Mutating a minibinder against phosphoheptose isomerase 1

The target is bacterial phosphoheptose isomerase 1: MPESFPQRLAQTVAMLQRCAECADAVEKLAAALVECLRQGNKVVCFGNGGSAAEALHFVAELTGRFQRKRQGLPAIALNADVAALTAIGNDYGFERVFERQVAALVRAGDVVIGLSTSGASPNVLFGLQRAKTVGAVTALLTGARCPQLPEGVDICVRVPEGETALVQEAHLVILHWLCACVDDAFAGAE

The starting design is a 63-residue minibinder: MRRFKAGGPQLEHLRRLLGWMKRNAEYLTLSERLSFLKVFYEYGVISEEEFRELVREYVEEAR

The two are predicted to dock like this:
């Protein structure tokens, strides 16, 4: 039997309050995003399942806007090109669907954000590893099940929660706050 | 199974990721471990013999 909705809501609130411990990593990522965009570089984001939806959501808040009037900013969600996903998946394996697009699209100085609640998604980690090789700043948004910082990650935001759904709720809170930071840095620039 | 060439810096980063995967194998599903091994083999990070040994080991552990 599932917990009651009020019990679930209370669990979610308590989990989000624990996420204050991520503040240093989240603030470091905000600074990296602002610097990247000021330098004329772009943001690239990707993940699987619900995290793919969050990558698309985040990118839309940058290319469009979040809350404040500003210019659209360069961002790409690698999940958006379904033709690339299917072609690369078919020809090279699903493990490489992000890595191959990273190799083609990412430049030194870009910020590349992978989302993986387990921290162990092979396609995300190969994408981040490739981005690091290219000279991008790499970030991973993950959760408590991620045991060590994977190779190729400059910034790791580790939500102190193991349940995928709750981690993804926290990731969205974090992503929205990052959008607010970008808005603040770029507001009034058109 | 295909083999690709990785450049020196990429190969070094992939070797470090292999080390990470091995140290954290107990936190990975069988499917995730096999996916990592496939790519490491395809890039020449591990030999065919090591690939077969690790696949055998991880499949047996999952039984």
């Amino acid at each position: 039997m599932p917990e009651s909705f009020p019990q679930r809501l209370a669990q979610t609130v308590a989990m989000l309050q624990r996420c204050a411990e991520c503040a240093d990593a989240v603030e470091k990522l905000a600074a990296a995003l602002v610097e990247c965009l000021r330098q004329g570089n772009k943001v690239v984001c990707f993940g699987n399942g619900g995290s793919a939806a969050e990558a698309l959501h985040f990118v839309a808040e940058l290319t469009g806007r979040f809350q404040r009037k500003r210019q659209g900013l360069p961002a790409i969600a690698l999940n958006a090109d379904v033709a690339a996903l299917t072609a690369i998946g078919n020809d090279y394996g699903f493990e490489r669907v992000f890595e191959r697009q990273v190799a083609a699209l990412v430049r030194a100085g870009d910020v590349v954000i992978g989302l993986s609640t387990s921290g162990a998604s092979p396609n995300v980690l190969f994408g981040l590893q490739r981005a690091k090789t290219v000279g991008a700043v790499t970030a991973l948004l993950t959760g408590a099940r991620c045991p060590q910082l994977p190779e190729g990650v400059d910034i790791c935001v580790r939500v102190p929660e193991g349940e995928t759904a709750l981690v993804q709720e926290a990731h969205l809170v974090i992503l929205h706050w990052l959008c607010a930071c970008v808005d603040d840095a770029f507001a009034g620039a058109e | 199974m295909r083999r690709f060439k990785a450049g020196g810096p990429q190969l070094e980063h992939l070797r470090r990721l292999l080390g990470w995967m091995k140290r954290n194998a107990e936190y990975l599903t069988l499917s995730e471990r096999l996916s990592f091994l496939k790519v490491f083999y395809e890039y020449g990070v591990i030999s065919e013999e090591e690939f077969r040994e690790l696949v055998r080991e991880y499949v047996e552990e999952a039984r």

The site centers on the target's Pro122, Leu125 and Phe126, a hydrophobic patch bordered by Glu95, Arg96 and Glu99, by Gln129 to Thr133, and by the loop from Pro147 to Glu151. The binder meets it with two helices and an N-terminal loop. Below, residues numbered above 63 belong to the target and the rest to the binder.

All structures and binding outcomes here are computed estimates, and none has been measured. Each variant is built on and compared with the template, meaning the best design so far.

1. With L17F/F36L in place, predicted binding falls sharply. In the template, Leu17 on helix 1 and Phe36 on helix 2 both rest against Phe126, and Phe36 also covers Pro122 and Leu125. The variant yields no reliable pose. Moving the aromatic bulk between helices may spoil the fit, though either mutation could be responsible.

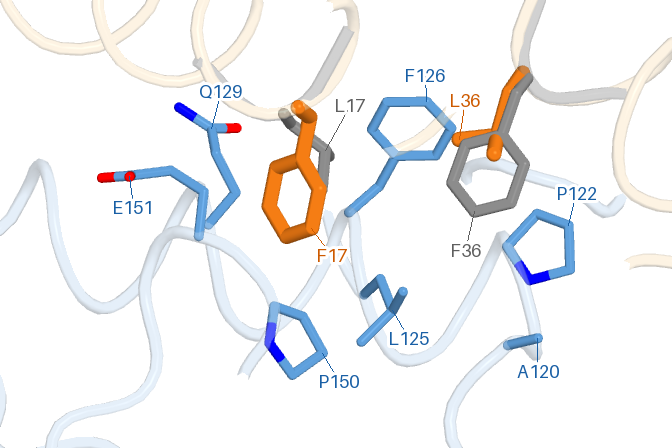
L17F/F36L laid onto the template's pose near Pro122, Leu125 and Phe126, with old side chains gray, new ones orange and target residues blue. In every panel, a dashed line is a polar contact in that particular model; some don't hold up in repeat predictions, and the text doesn't count them.

2. With Q10M/F36E, the binder is predicted to grip the target far worse. Gln10 on helix 1 normally hydrogen-bonds to Glu99, which methionine cannot do in the same way. Again the model cannot place the binder with confidence. A carboxylate at position 36, facing the hydrophobic patch, is a plausible culprit, but it is not tested alone.

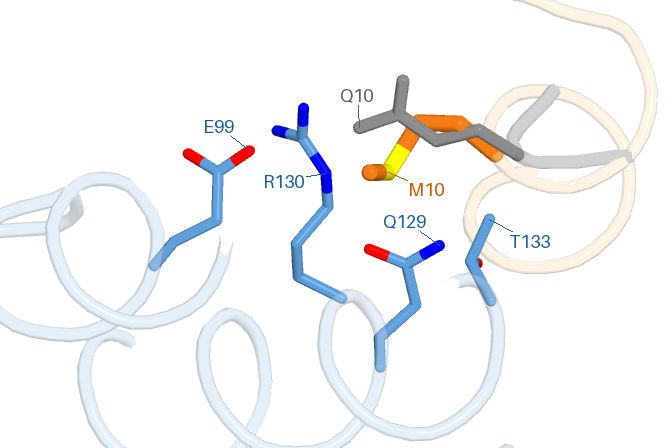
Q10M laid onto the template's pose near Glu99, Gln129, Arg130 and Thr133.

3. The binder bearing L14I performs like the template in the prediction. Leu14 on helix 1 touches Phe126 and Gln129, while isoleucine keeps only Phe126. Leu17 picks up Gln129, and His13 loses its contact with Lys132 and its hydrogen bond to Thr133. Either hydrophobic isomer seems to serve, and leucine stays.

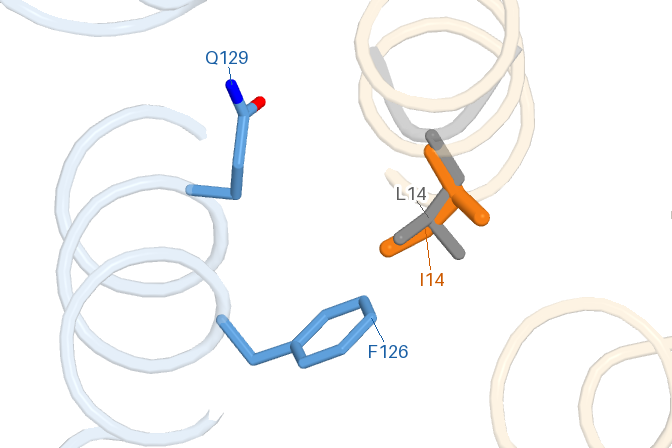
L14I beside Phe126 and Gln129.

4. With G7D introduced, predicted affinity rises. Gly7, in the N-terminal loop, has no lasting contact with the target, and aspartate only grazes Thr133. Elsewhere, Phe4 gains Arg96 and His13 loses Lys132. These shifts do not clearly explain the gain, though replacing a flexible glycine may steady the loop. G7D joins the template.

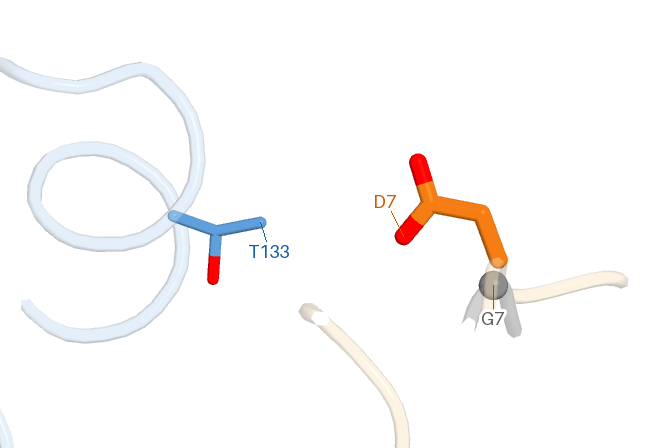
G7D beside Thr133.

5. With V39N installed, the design is expected to be a far inferior binder. Val39 on helix 2 sits against Glu95 and Phe126. Asparagine keeps both and reaches Arg96, while Ser35 stops packing against Glu95. The likely cost is a polar amide partly buried against an aromatic ring, with no new hydrogen bond to compensate.

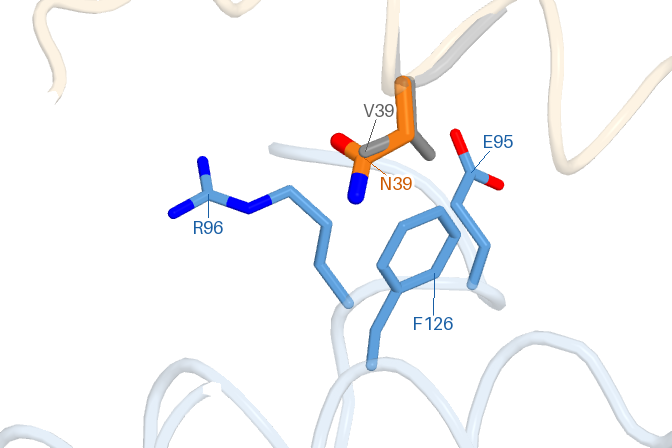
V39N among Glu95, Arg96 and Phe126.

6. With R2Q/V39R in place, computed binding drops steeply. Arg2, in the N-terminal loop, only brushes Asp91 and Tyr92 in the template, and the variant has no dependable pose. Although Glu95 offers an opposite charge, a long arginine probably fits valine's space poorly. The effect of R2Q cannot be separated out.

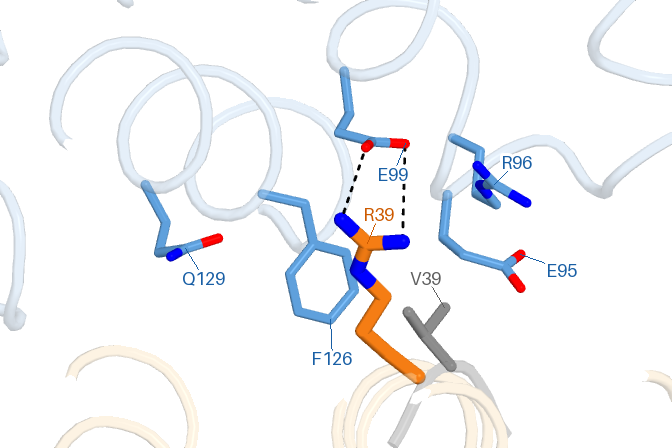
V39R near Glu95, Arg96, Glu99 and Phe126.

7. With S35P/Y43F, the modelled grip on the target is much weaker. Both helix 2 mutations remove a hydroxyl: Ser35 hydrogen-bonds to Glu95, and Tyr43 to Arg96 and Glu99. The replacements keep some packing but none of these bonds, and a new bond from Lys38 to the Tyr92 backbone does not make up the difference. Proline may also distort the helix.

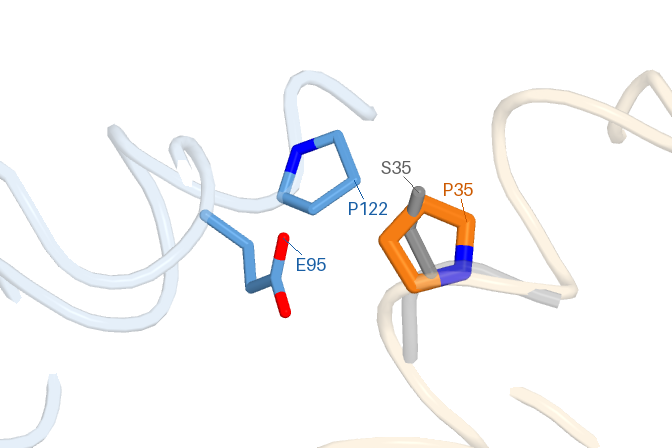
S35P beside Glu95 and Pro122.

8. The binder bearing F40L is predicted to match the template. Phe40 on helix 2 leans on Phe126, and leucine does the same. This contact appears to need no aromatic ring, but with nothing gained, phenylalanine stays.

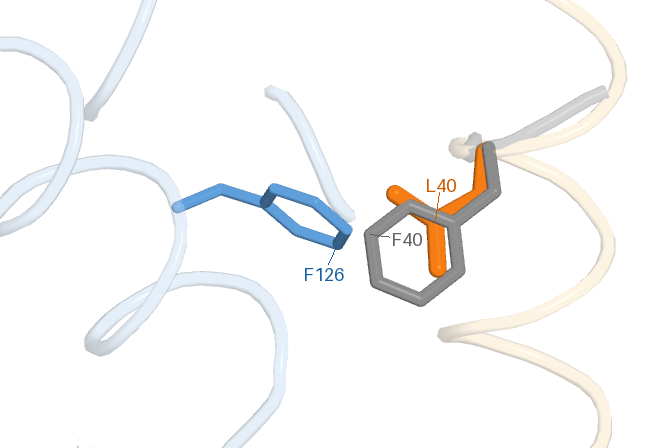
F40L beside Phe126.

9. With R2E/Y27Q introduced, computed affinity falls. Glu2 loses arginine's faint contact with Asp91 and Tyr92, and its negative charge may be unwelcome near Asp91. Gln27 on helix 1 still touches Pro147, but lacks the tyrosine ring, a good partner for proline. Either change could account for the loss.

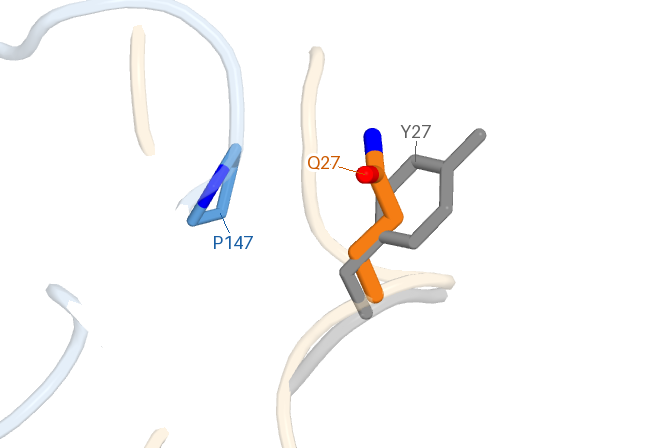
Y27Q beside Pro147.

10. With F4W/S35A installed, the model predicts an inferior binder. Phe4 in the loop spans Tyr92 and Arg96, whereas tryptophan keeps only Tyr92. Ala35 still lies against Glu95 and Pro122 but cannot hydrogen-bond. Both variants lacking the Ser35 hydroxyl fare worse, which suggests it matters, although each carries a second mutation.

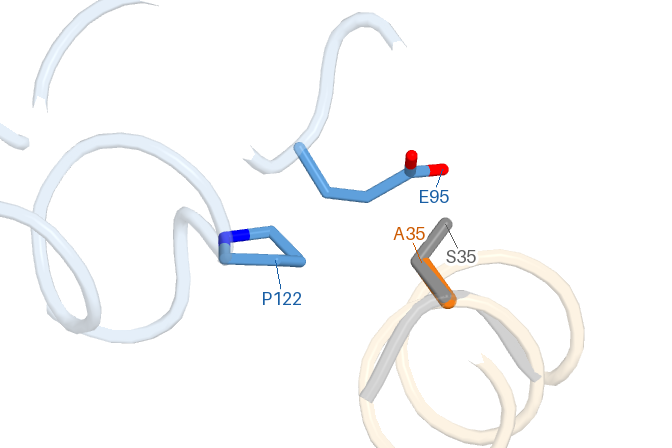
S35A beside Glu95 and Pro122.

11. With Q10F in place, predicted binding rises. Gln10 hydrogen-bonds to Glu99, makes a backbone hydrogen bond with Gln129 and touches Arg130. Phenylalanine gives up those bonds and lies across Glu99, Gln129, Arg130 and Thr133, while Arg16 gains a salt bridge to Glu151. Long polar side chains have hydrocarbon stems, and covering them with a ring may be worth more than the lost bonds. Q10F joins G7D in the template.

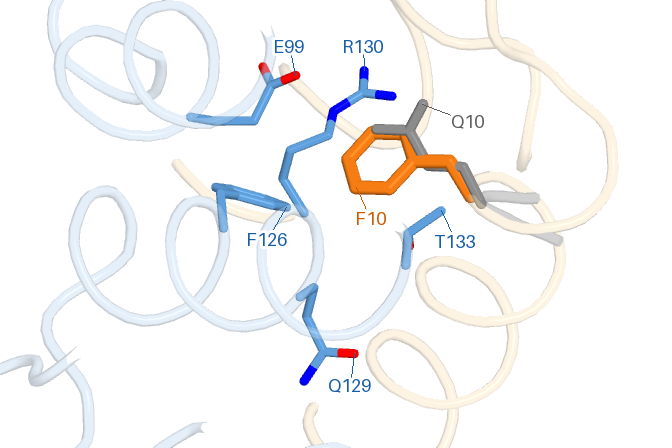
Q10F among Glu99, Gln129, Arg130 and Thr133.

12. With V39M, the binder is expected to hold the target far less well. Methionine keeps valine's contacts with Glu95 and Phe126 and adds Arg96. Hydrophobicity alone is apparently not enough here. Taken with the asparagine and arginine variants, this suggests a space suited to valine's compact, branched, nonpolar shape.

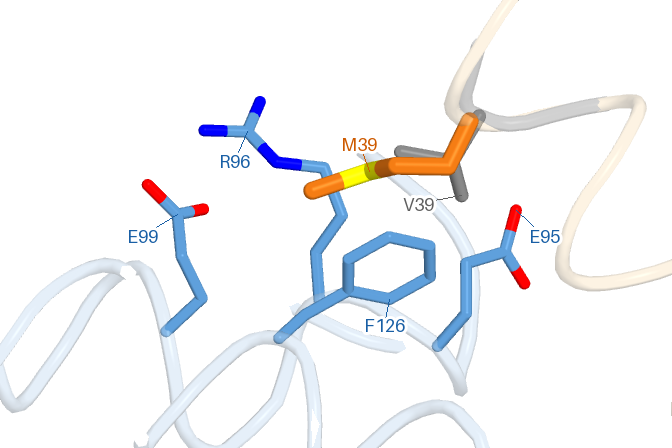
V39M near Glu95, Arg96, Glu99 and Phe126.

13. The binder bearing L14T/V39N falls far short of the template in the prediction. The shorter, more polar Thr14 only skims Phe126 and Gln129, and Asn39 again puts an amide against Phe126. His13 loses Gln129 and Lys132. Since V39N alone caused a large drop on an earlier template, this says little about L14T.

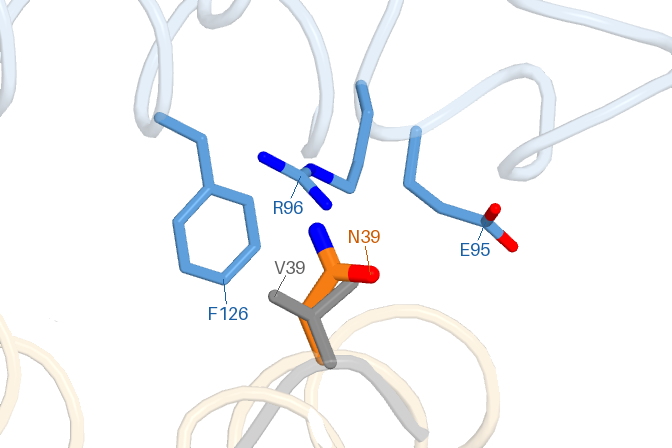
V39N near Glu95, Arg96 and Phe126.

14. With Y27W introduced, modelled affinity holds steady. Tryptophan rests on Pro147 as tyrosine does. Leu17 gains Leu125, but Trp20 loses Pro147 and the salt bridge from Arg16 to Glu151 disappears. The larger ring seems to bring no net benefit, so tyrosine stays.

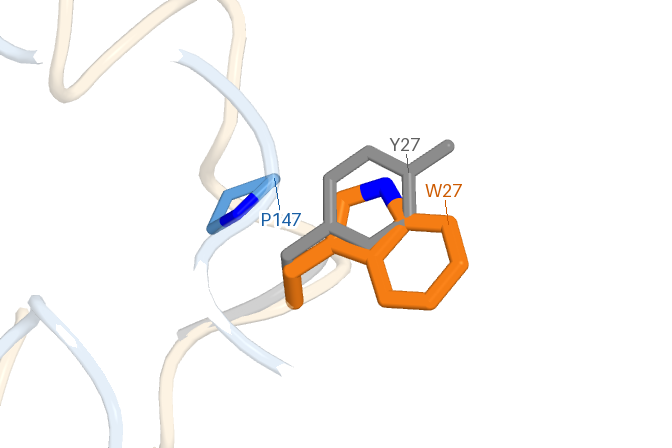
Y27W beside Pro147.

15. With E32R installed, the design is predicted to be a poorer binder. Glu32 on helix 2 lies against Ala120 and Pro122. Arginine keeps both and adds a hydrogen bond to Ser118, while His13 loses Thr133. The contacts do not readily explain the decline, and they show that an extra hydrogen bond need not improve a design.

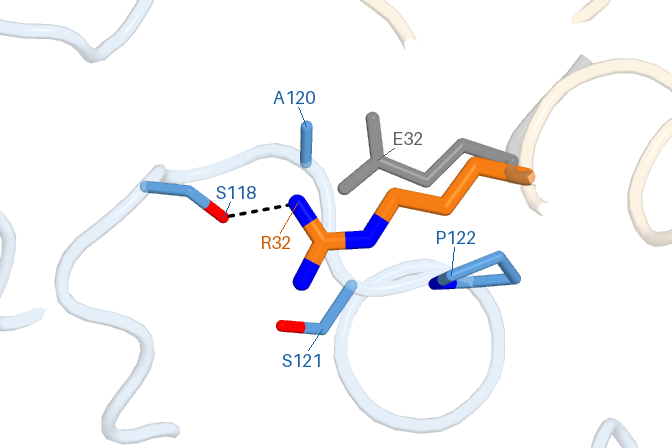
E32R near Ser118, Ala120 and Pro122.

16. With H13A/G19A in place, computed binding rises. His13 on helix 1 hydrogen-bonds to Gln129 and touches Lys132 and Thr133. Alanine only grazes Gln129 and Thr133, and Phe10 loses Thr133 as well. Position 19 makes no lasting target contact before or after. Alanine favors helices, especially compared with glycine, so a steadier helix 1 may explain the gain, but neither mutation is isolated. Both are kept.

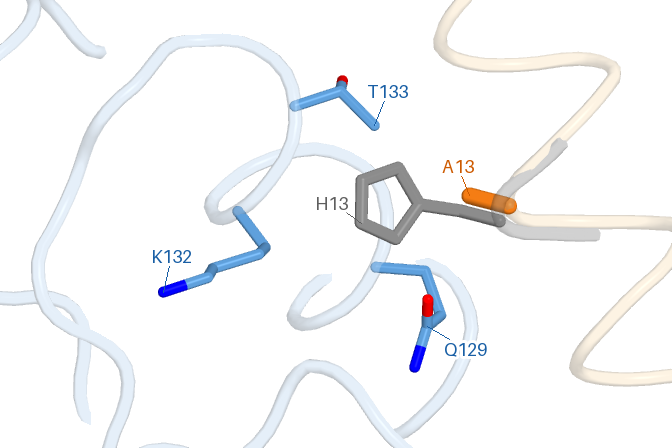
H13A near Gln129, Lys132 and Thr133.

The best design carries G7D/Q10F/H13A/G19A and is predicted, with a confidently modelled interface, to bind far better than the starting design: MRRFKADGPFLEALRRLLAWMKRNAEYLTLSERLSFLKVFYEYGVISEEEFRELVREYVEEAR

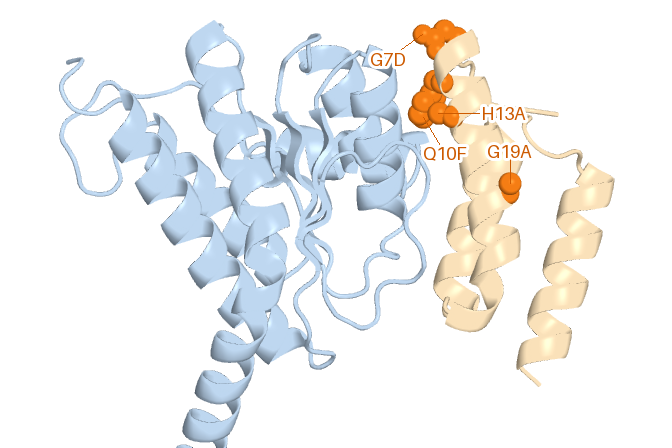
The final complex, with the target pale blue, the binder pale orange and the side chains that differ from the start shown as orange spheres.

The predictions favor a closely fitted hydrophobic cover over the target's Pro122, Leu125 and Phe126, supplied by the binder's Leu14, Leu17, Trp20, Phe36, Val39 and Phe40. Position 14 accepts isoleucine and position 40 leucine, but position 39 does best with valine. Polar or longer side chains there are the clearest thing to avoid. Replacing Phe36 also looks risky, although it is only changed alongside other mutations.

Around this core, the models favor phenylalanine at position 10, against Glu99, Gln129 and Arg130, and accept tyrosine or tryptophan at position 27, against Pro147. They prefer glutamate to arginine at position 32. The best design keeps Ser35 and Lys38 paired with Glu95, Tyr43 with Arg96 and Glu99, and Arg16 with Glu151, and variants that remove the hydroxyls at 35 and 43 fare worse. Finally, the predictions favor aspartate at position 7 and alanines at 13 and 19 together, residues that hardly meet the target and may help by holding the binder in shape.